The target is an iron-sulfur cluster assembly accessory protein from Cytophagales.

Target sequence: MLKEFPIKISEKALSEIKHIFEKKNIPPEYGLRIGMKGAGCAGTSFIIGFDKKNDDDETYEKENIQVYISKKHLMYVFGAEVDFVENEIERGFVFNN

Starting minibinder, the first baseline: GPEPVLKPWFLRDPEYGALLLVFVPPDATDAEVERAALELAKYLDPGAGVVWDPEDEPYKIIR

Modelled complex:
Amino acid sequence: MLKEFPIKISEKALSEIKHIFEKKNIPPEYGLRIGMKGAGCAGTSFIIGFDKKNDDDETYEKENIQVYISKKHLMYVFGAEVDFVENEIERGFVFNN
Amino acid sequence: GPEPVLKPWFLRDPEYGALLLVFVPPDATDAEVERAALELAKYLDPGAGVVWDPEDEPYKIIR
């Protein structure tokens, strides 16, 4: 039975994350870490990175990428959205929670 | 208004081998980026600092 992935990552955002993974020579055994610092208050921001699995992580697979989310962050990231925009004016990530 | 568009900067944690992304507005100053990197580093390890590596364009966590 597949676990439900708790965060919405657009195809564009995931593609850019994969590109960074390749360009920064991240070891292939590493996965995508998603979390939230300052959860539930002003100044809350996403933690995104490439890291080894920790003991307290829930593990997911999204389009052939291992994703690690600490159990303590799950309720705060649930339903969050990550997109990537690229147009004549802007290029970058957009977060909704 | 619309959600801000953010540019990733890189923060290397050499002790654990992790690469973290620090998201800032595209018009952020160098000082603003360093402060954001430091805030993330201290969230992970309150005793940590950061240093800029001009040859590799990431900040690195120092302990």

All structures here are modeled, and the effects on binding are computed estimates that no experiment has tested.

## Variant 1: L6Y

Mutating L to Y at position 6, in the binder's first strand, greatly reduces predicted binding. In the baseline, L6 pairs its backbone with that of target F93 and rests its side chain against target F95. With tyrosine, the model finds no reliable bound arrangement. The larger, hydroxyl-bearing ring may not fit where the two backbones must come together. L6 stays.

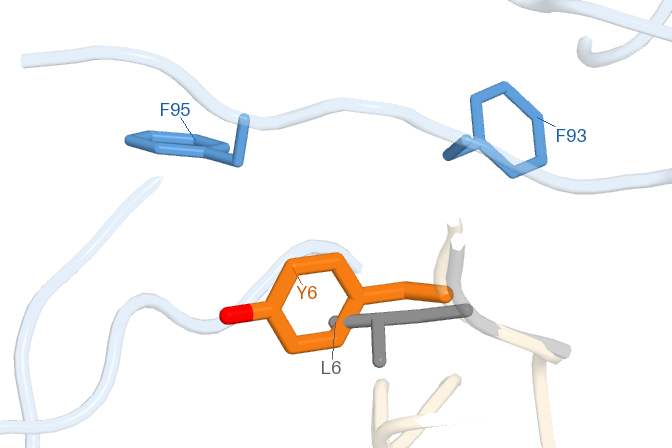
L to Y at binder position 6 beside target F93 and F95, with the old side chain in gray, the new one in orange and target residues in blue. Throughout, dashed lines are the polar contacts of just the one model drawn; the text goes by what most predictions agree on, which may be fewer bonds.

## Variant 2: Y43E

Changing Y to E at position 43, in the binder's helix, gives a much poorer predicted binder. The tyrosine lies against target K37 and I47, whereas the variant cannot be placed on the target with confidence. Glutamate could in principle pair with the lysine, but a charge may be costly next to the nonpolar isoleucine. The baseline keeps Y43.

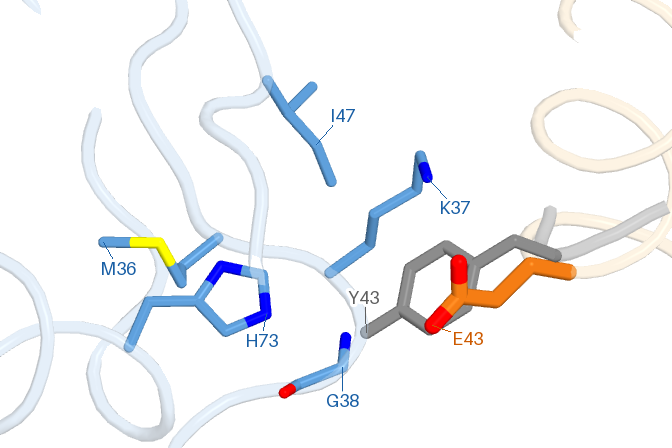
Y to E at binder position 43, overlaid on the baseline's pose, with target M36, K37, G38, I47 and H73.

## Variant 3: R12Y

R to Y at position 12, in the binder's first strand, is expected to hurt badly. The arginine only grazes target K24 and I26, yet replacing it leaves no convincing model of the complex. Such light contacts do not explain so large an effect. R12 is retained.

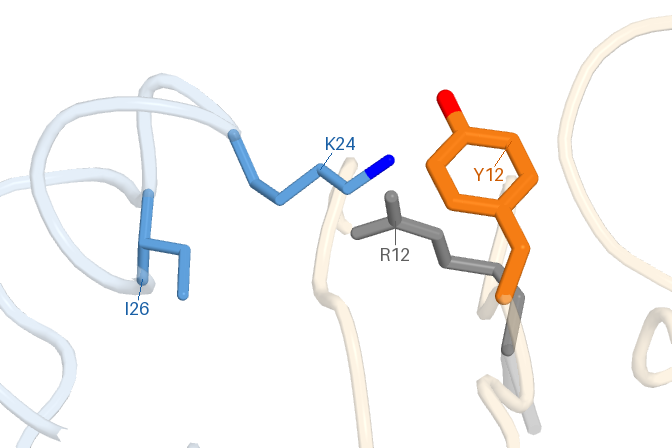
R to Y at binder position 12, near target K24 and I26.

## Variant 4: E57Y

With E to Y at position 57, in the binder's fourth strand, predicted binding is sharply reduced. The glutamate has no consistent contact with the target, and the variant's placement is too uncertain to interpret. The contacts therefore offer no cause, though an effect on the binder's own fold is possible. The mutation is dropped.

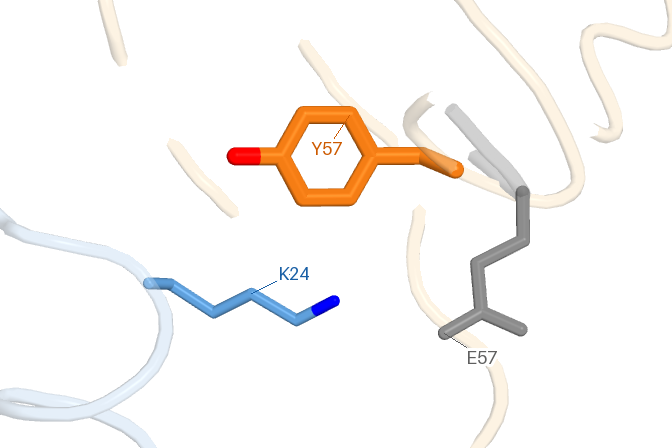
E to Y at binder position 57, shown with target K24.

## Variant 5: E57D

At the same site, E to D at position 57 leaves predicted binding essentially unchanged. The aspartate just brushes target K24, and a backbone hydrogen bond to target Y30 shifts from binder Y16 to G17. Aspartate preserves the negative charge and adds no bulk, which may be why it is tolerated where tyrosine is not. With no clear gain, E57 stays.

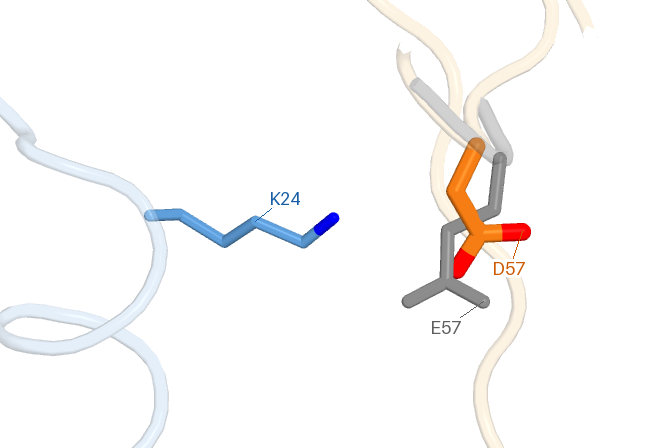
E to D at binder position 57, shown with target K24.

## Variant 6: Y16T

Mutating Y to T at position 16, in a binder loop, improves predicted binding. Both residues hydrogen-bond to target Y30 through their backbone, so the contacts do not account for the gain. A backbone bond needs no aromatic ring, and a small polar side chain may simply suit this loop better. T16 becomes part of the baseline.

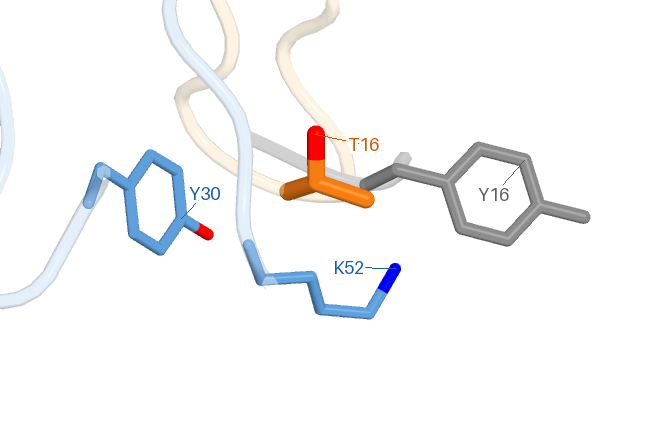
Y to T at binder position 16, near target Y30 and K52.

## Variant 7: V5L

V to L at position 5, in the loop before the binder's first strand, makes a poorer predicted binder. Valine nestles against target V85, E90 and G92. Leucine keeps those neighbors and also reaches target R91, so touching more of the target does not guarantee a better fit. Valine branches at the beta carbon, right next to the backbone, and that shape may better support an extended chain here. V5 remains.

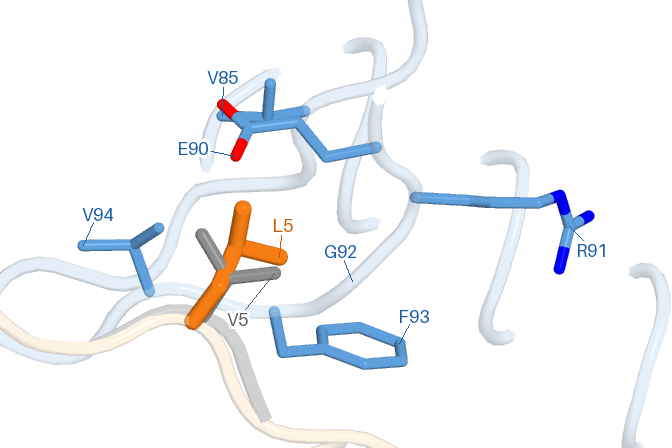
V to L at binder position 5, with target V85, E90, R91 and G92 among the residues drawn.

## Variant 8: P4V

Changing P to V at position 4, in the same binder loop, is expected to hurt. Either residue makes only glancing contact with target F93 and V94. The losses appear elsewhere: binder E3 leaves target N96, and binder R12 loses the hydrogen bond it makes to the backbone of target K24 in the current baseline. Proline restricts backbone rotation, so it may help position other residues. P4 is kept.

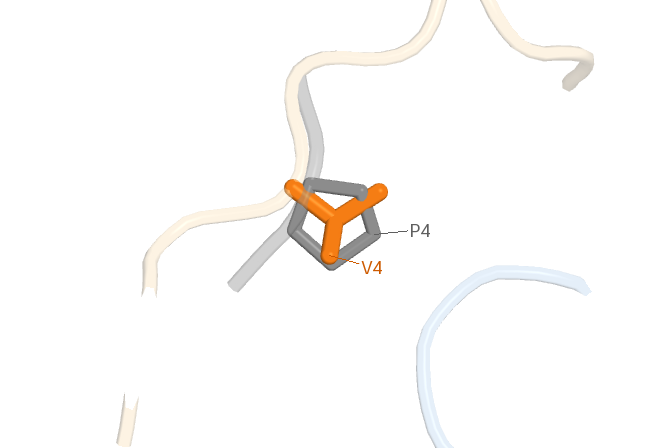
P to V at binder position 4, with no target residue close enough to be drawn.

## Variant 9: F23L

After F to L at position 23, in the binder's second strand, predicted binding is about the same. Phenylalanine spans target I48, F93 and F95. The smaller leucine reaches only F95 of that group, but binder L21 now meets target F93. Neighboring hydrophobic side chains seem able to share the work of covering this patch. The baseline retains F23.

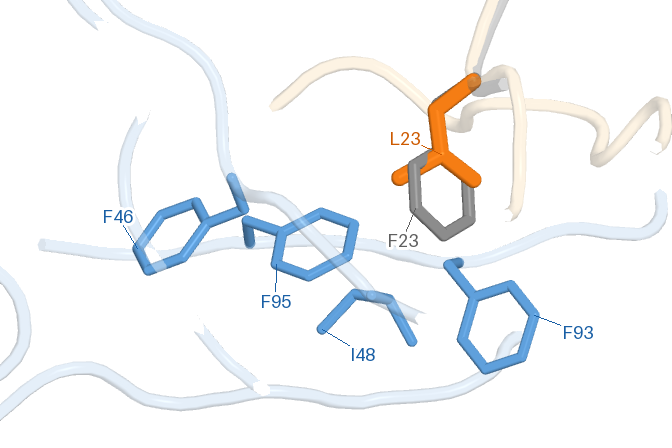
F to L at binder position 23, beside target F46, I48, F93 and F95.

## Variant 10: F10Y

F to Y at position 10, in the binder's first strand, is expected to neither help nor hurt. Both rings sit against I20 and K24 on a target helix. The added hydroxyl gains no hydrogen bond to the target, suggesting that the ring supplies the useful contact. F10 stays.

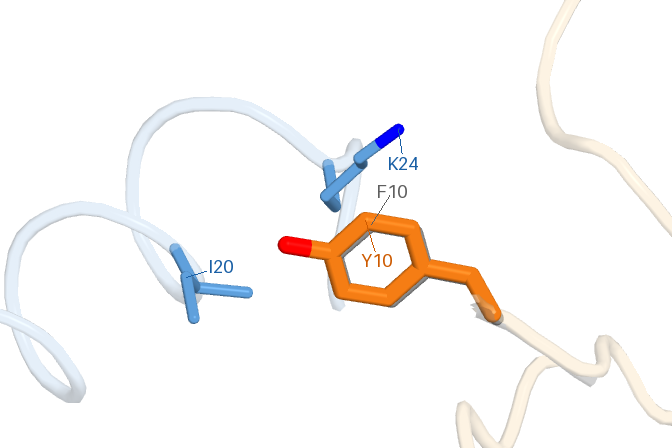
F to Y at binder position 10, next to target I20 and K24.

## Variant 11: L19Y

Mutating L to Y at position 19, in the binder's second strand, yields a comparable predicted binder. Leucine fits against target K24, I26 and F50 and pairs its backbone with that of F50. Tyrosine preserves all this and adds target Y30, while binder F10 gains contact with target I26 and F50.

In exchange, binder E3 loses target N96, and binder R12 loses its bond to the backbone of target K24. The backbone bond to target Y30 also passes from binder T16 to G17. These gains and losses plausibly cancel, and L19 is retained.

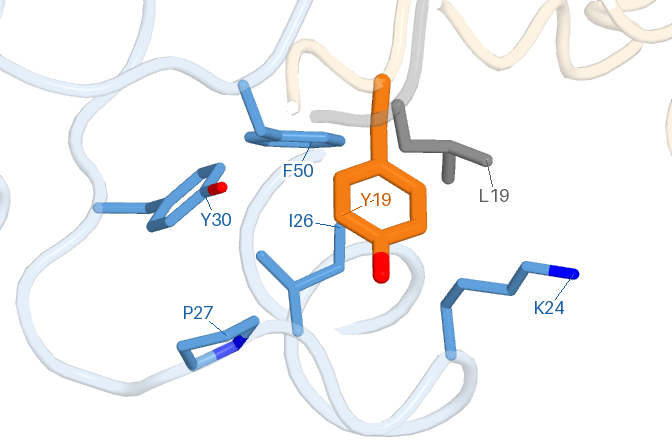
L to Y at binder position 19, among target K24, I26, P27, Y30 and F50.

## Variant 12: L20W

L to W at position 20, also in the binder's second strand, gives a better predicted binder. Leucine hardly reaches target I48 and G49, whereas tryptophan lies across target R33, I47, G49 and D51. Because glycine has no side chain, target G49 probably leaves a shallow space on the sheet that a broad, flat indole ring can cover. W20 joins T16 in the baseline.

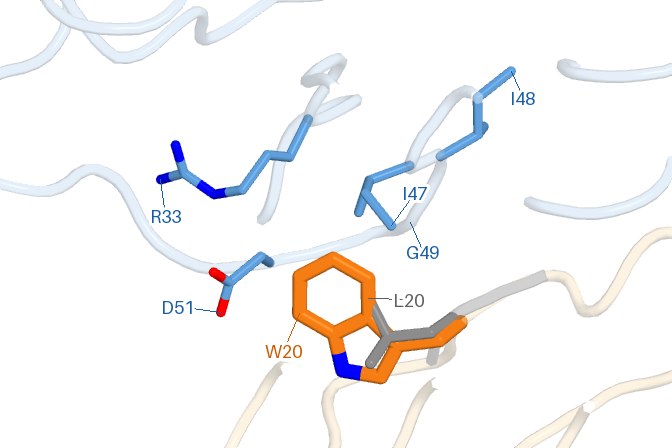
L to W at binder position 20, with target R33, I47, I48, G49 and D51.

## Variant 13: L19I

With L to I at position 19, predicted binding is reduced. Isoleucine keeps the backbone pairing with target F50 but gives up leucine's packing against target K24, I26 and F50. Binder R12 loses its bond to target K24, binder W20 loses target D51, and the bond to target Y30 again moves from binder T16 to G17.

Leucine and tyrosine both carry their bulk beyond the beta carbon, so isoleucine's earlier branch may be the wrong shape for this site. L19 stays.

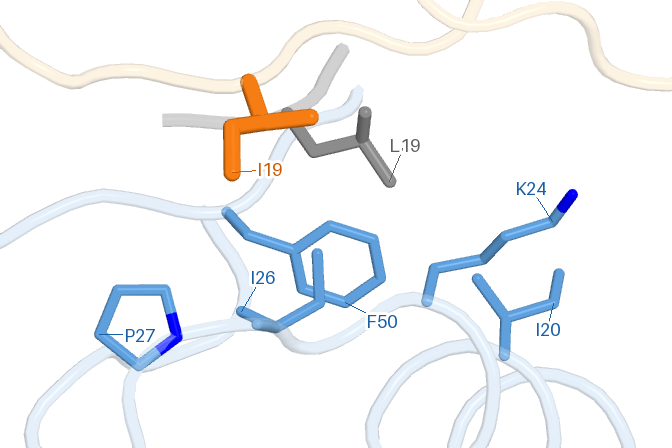
L to I at binder position 19, among target I20, K24, I26, P27 and F50.

## Variant 14: E3K

Changing E to K at position 3, near the binder's N-terminus, has little effect on predicted binding. Glutamate skims target V94, F95 and N96, while lysine settles more closely against V94 and N96. Tolerance of a full charge reversal suggests that charge matters little at this edge of the interface. The mutation is not carried forward.

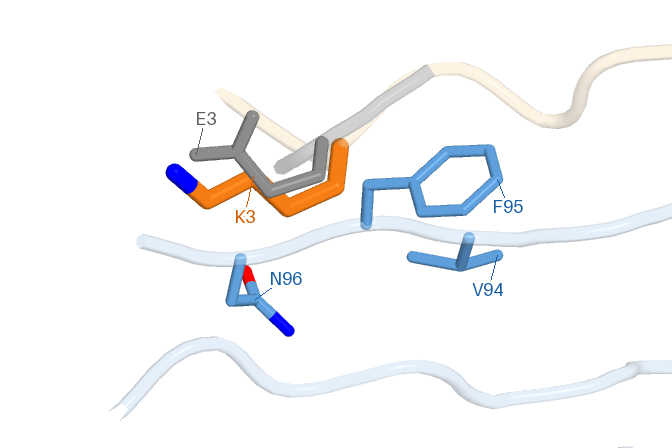
E to K at binder position 3, beside target V94, F95 and N96.

## Variant 15: P8Y

P to Y at position 8, in the binder's first strand, leaves predicted binding roughly level. Proline contacts target F93. Tyrosine does too, and it also reaches target I20 and hydrogen-bonds to target E16. Elsewhere, binder V5 gains target V94, and binder L21 trades target F50 for F93. The new contacts may only repay the cost of losing proline's rigidity and pulling polar groups away from water. P8 remains.

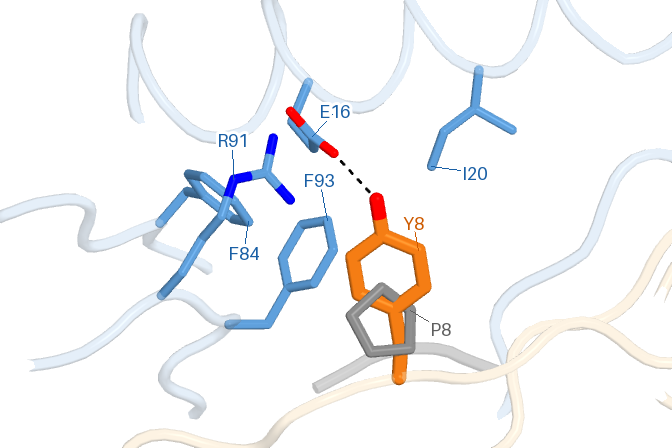
P to Y at binder position 8, with target E16, I20, F84, R91 and F93.

## Variant 16: V5I

The variant with V to I at position 5 is predicted to bind about as well as the baseline. Isoleucine touches target V85, E90 and G92, just as valine does. Both are beta-branched, and leucine, which fares worse here, is not. This points to shape mattering more than size, with a preference opposite to that at binder position 19. V5 is kept.

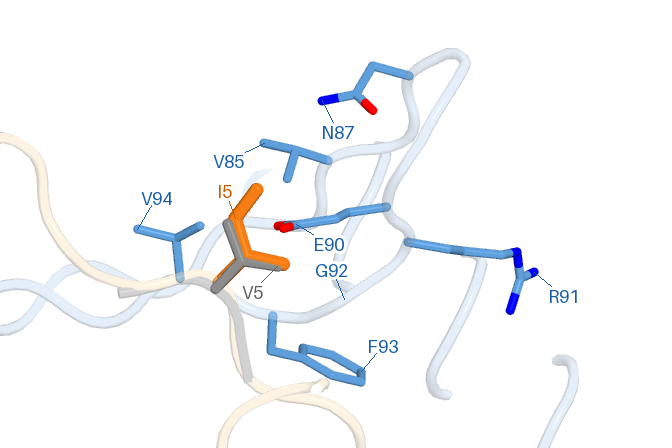
V to I at binder position 5, with nearby target residues including V85, E90 and G92.

## Variant 17: P58E

Mutating P to E at position 58, in the binder's fourth strand, is expected to help. Proline makes no lasting contact with the target, but glutamate forms a salt bridge with target K24. The backbone of binder D56 also gains a hydrogen bond to that lysine. Binder F10 and L19 already lie against it, so the gain likely comes from adding polar partners for its charged tip. E58 enters the baseline alongside T16 and W20.

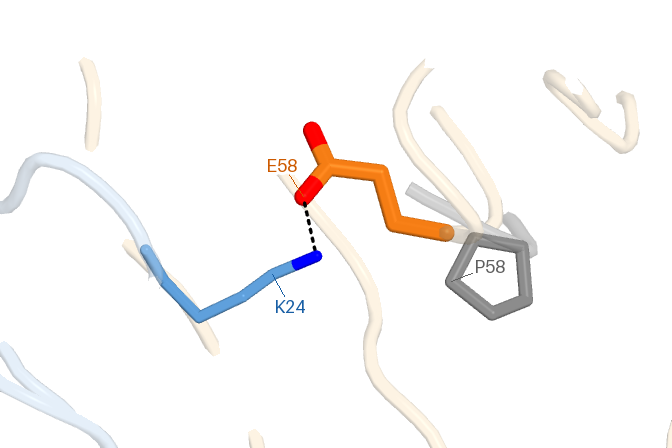
P to E at binder position 58, shown with target K24.

## Variant 18: Y43G

With Y to G at position 43, in the binder's helix, predicted binding is largely unchanged. Glycine gives up the tyrosine's contacts with target K37 and I47, while the backbone of binder E57 gains a hydrogen bond to target K24. The ring appears dispensable in this baseline.

The earlier result with glutamate may therefore reflect the added charge more than the missing ring, although the starting design may also be less tolerant of change. Y43 stays.

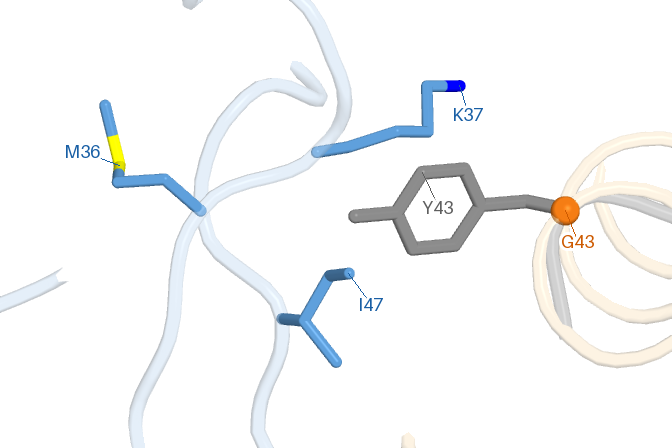
Y to G at binder position 43, near target M36, K37 and I47.

## Variant 19: A18N

A to N at position 18, in the binder's second strand, makes neither a better nor a poorer predicted binder. Alanine touches target D51, and asparagine adds a hydrogen bond to it. Binder W20 loses its contact with that aspartate, while the backbone of binder E57 gains a bond to target K24. New hydrogen bonds often just replace bonds to water, which may explain the lack of benefit. A18 is retained.

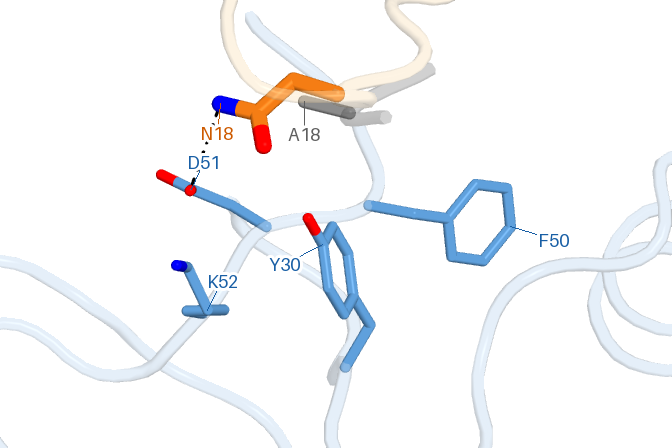
A to N at binder position 18, with target Y30, F50, D51 and K52.

## The resulting design

The best design overall is variant 17, which carries Y to T at position 16, L to W at position 20 and P to E at position 58. It is a far better predicted binder than the starting design, and its interface is modeled with confidence.

Final sequence: GPEPVLKPWFLRDPETGALWLVFVPPDATDAEVERAALELAKYLDPGAGVVWDPEDEEYKIIR

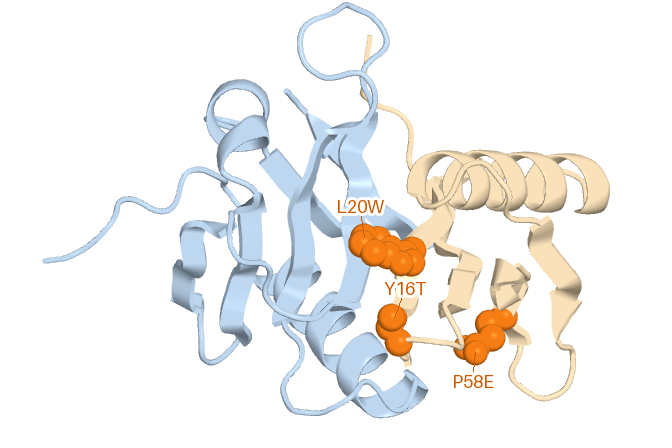
The whole final complex, with the target in pale blue, the binder in pale orange and the mutated side chains T16, W20 and E58 as orange spheres.

## What this target wants from a binder

The predictions favor a binder that pairs its strands with the target's, through backbone hydrogen bonds from binder L6, L19 and L21 to target F93, F50 and I48, respectively. Hydrophobic side chains of the right shape surround these bonds. On the binder, that means leucine at position 6, leucine or tyrosine at 19, beta-branched valine or isoleucine at 5, an aromatic ring at 10, and phenylalanine or leucine at 23.

Beyond this core, the models favor tryptophan at binder position 20 to cover the surface around target G49, and glutamate at 58 to pair with target K24. They also prefer threonine to tyrosine at binder position 16, where the backbone makes the contact. Binder positions 3, 8 and 18 accept the substitutions tried, but the extra contacts bring no clear predicted gain.

The binder mutations to avoid, according to the predictions, are tyrosine at 6, glutamate at 43, leucine at 5 and isoleucine at 19. Valine at 4 and tyrosine at 12 or 57 are also disfavored, even though the residues they replace have little or no contact with the target when mutated.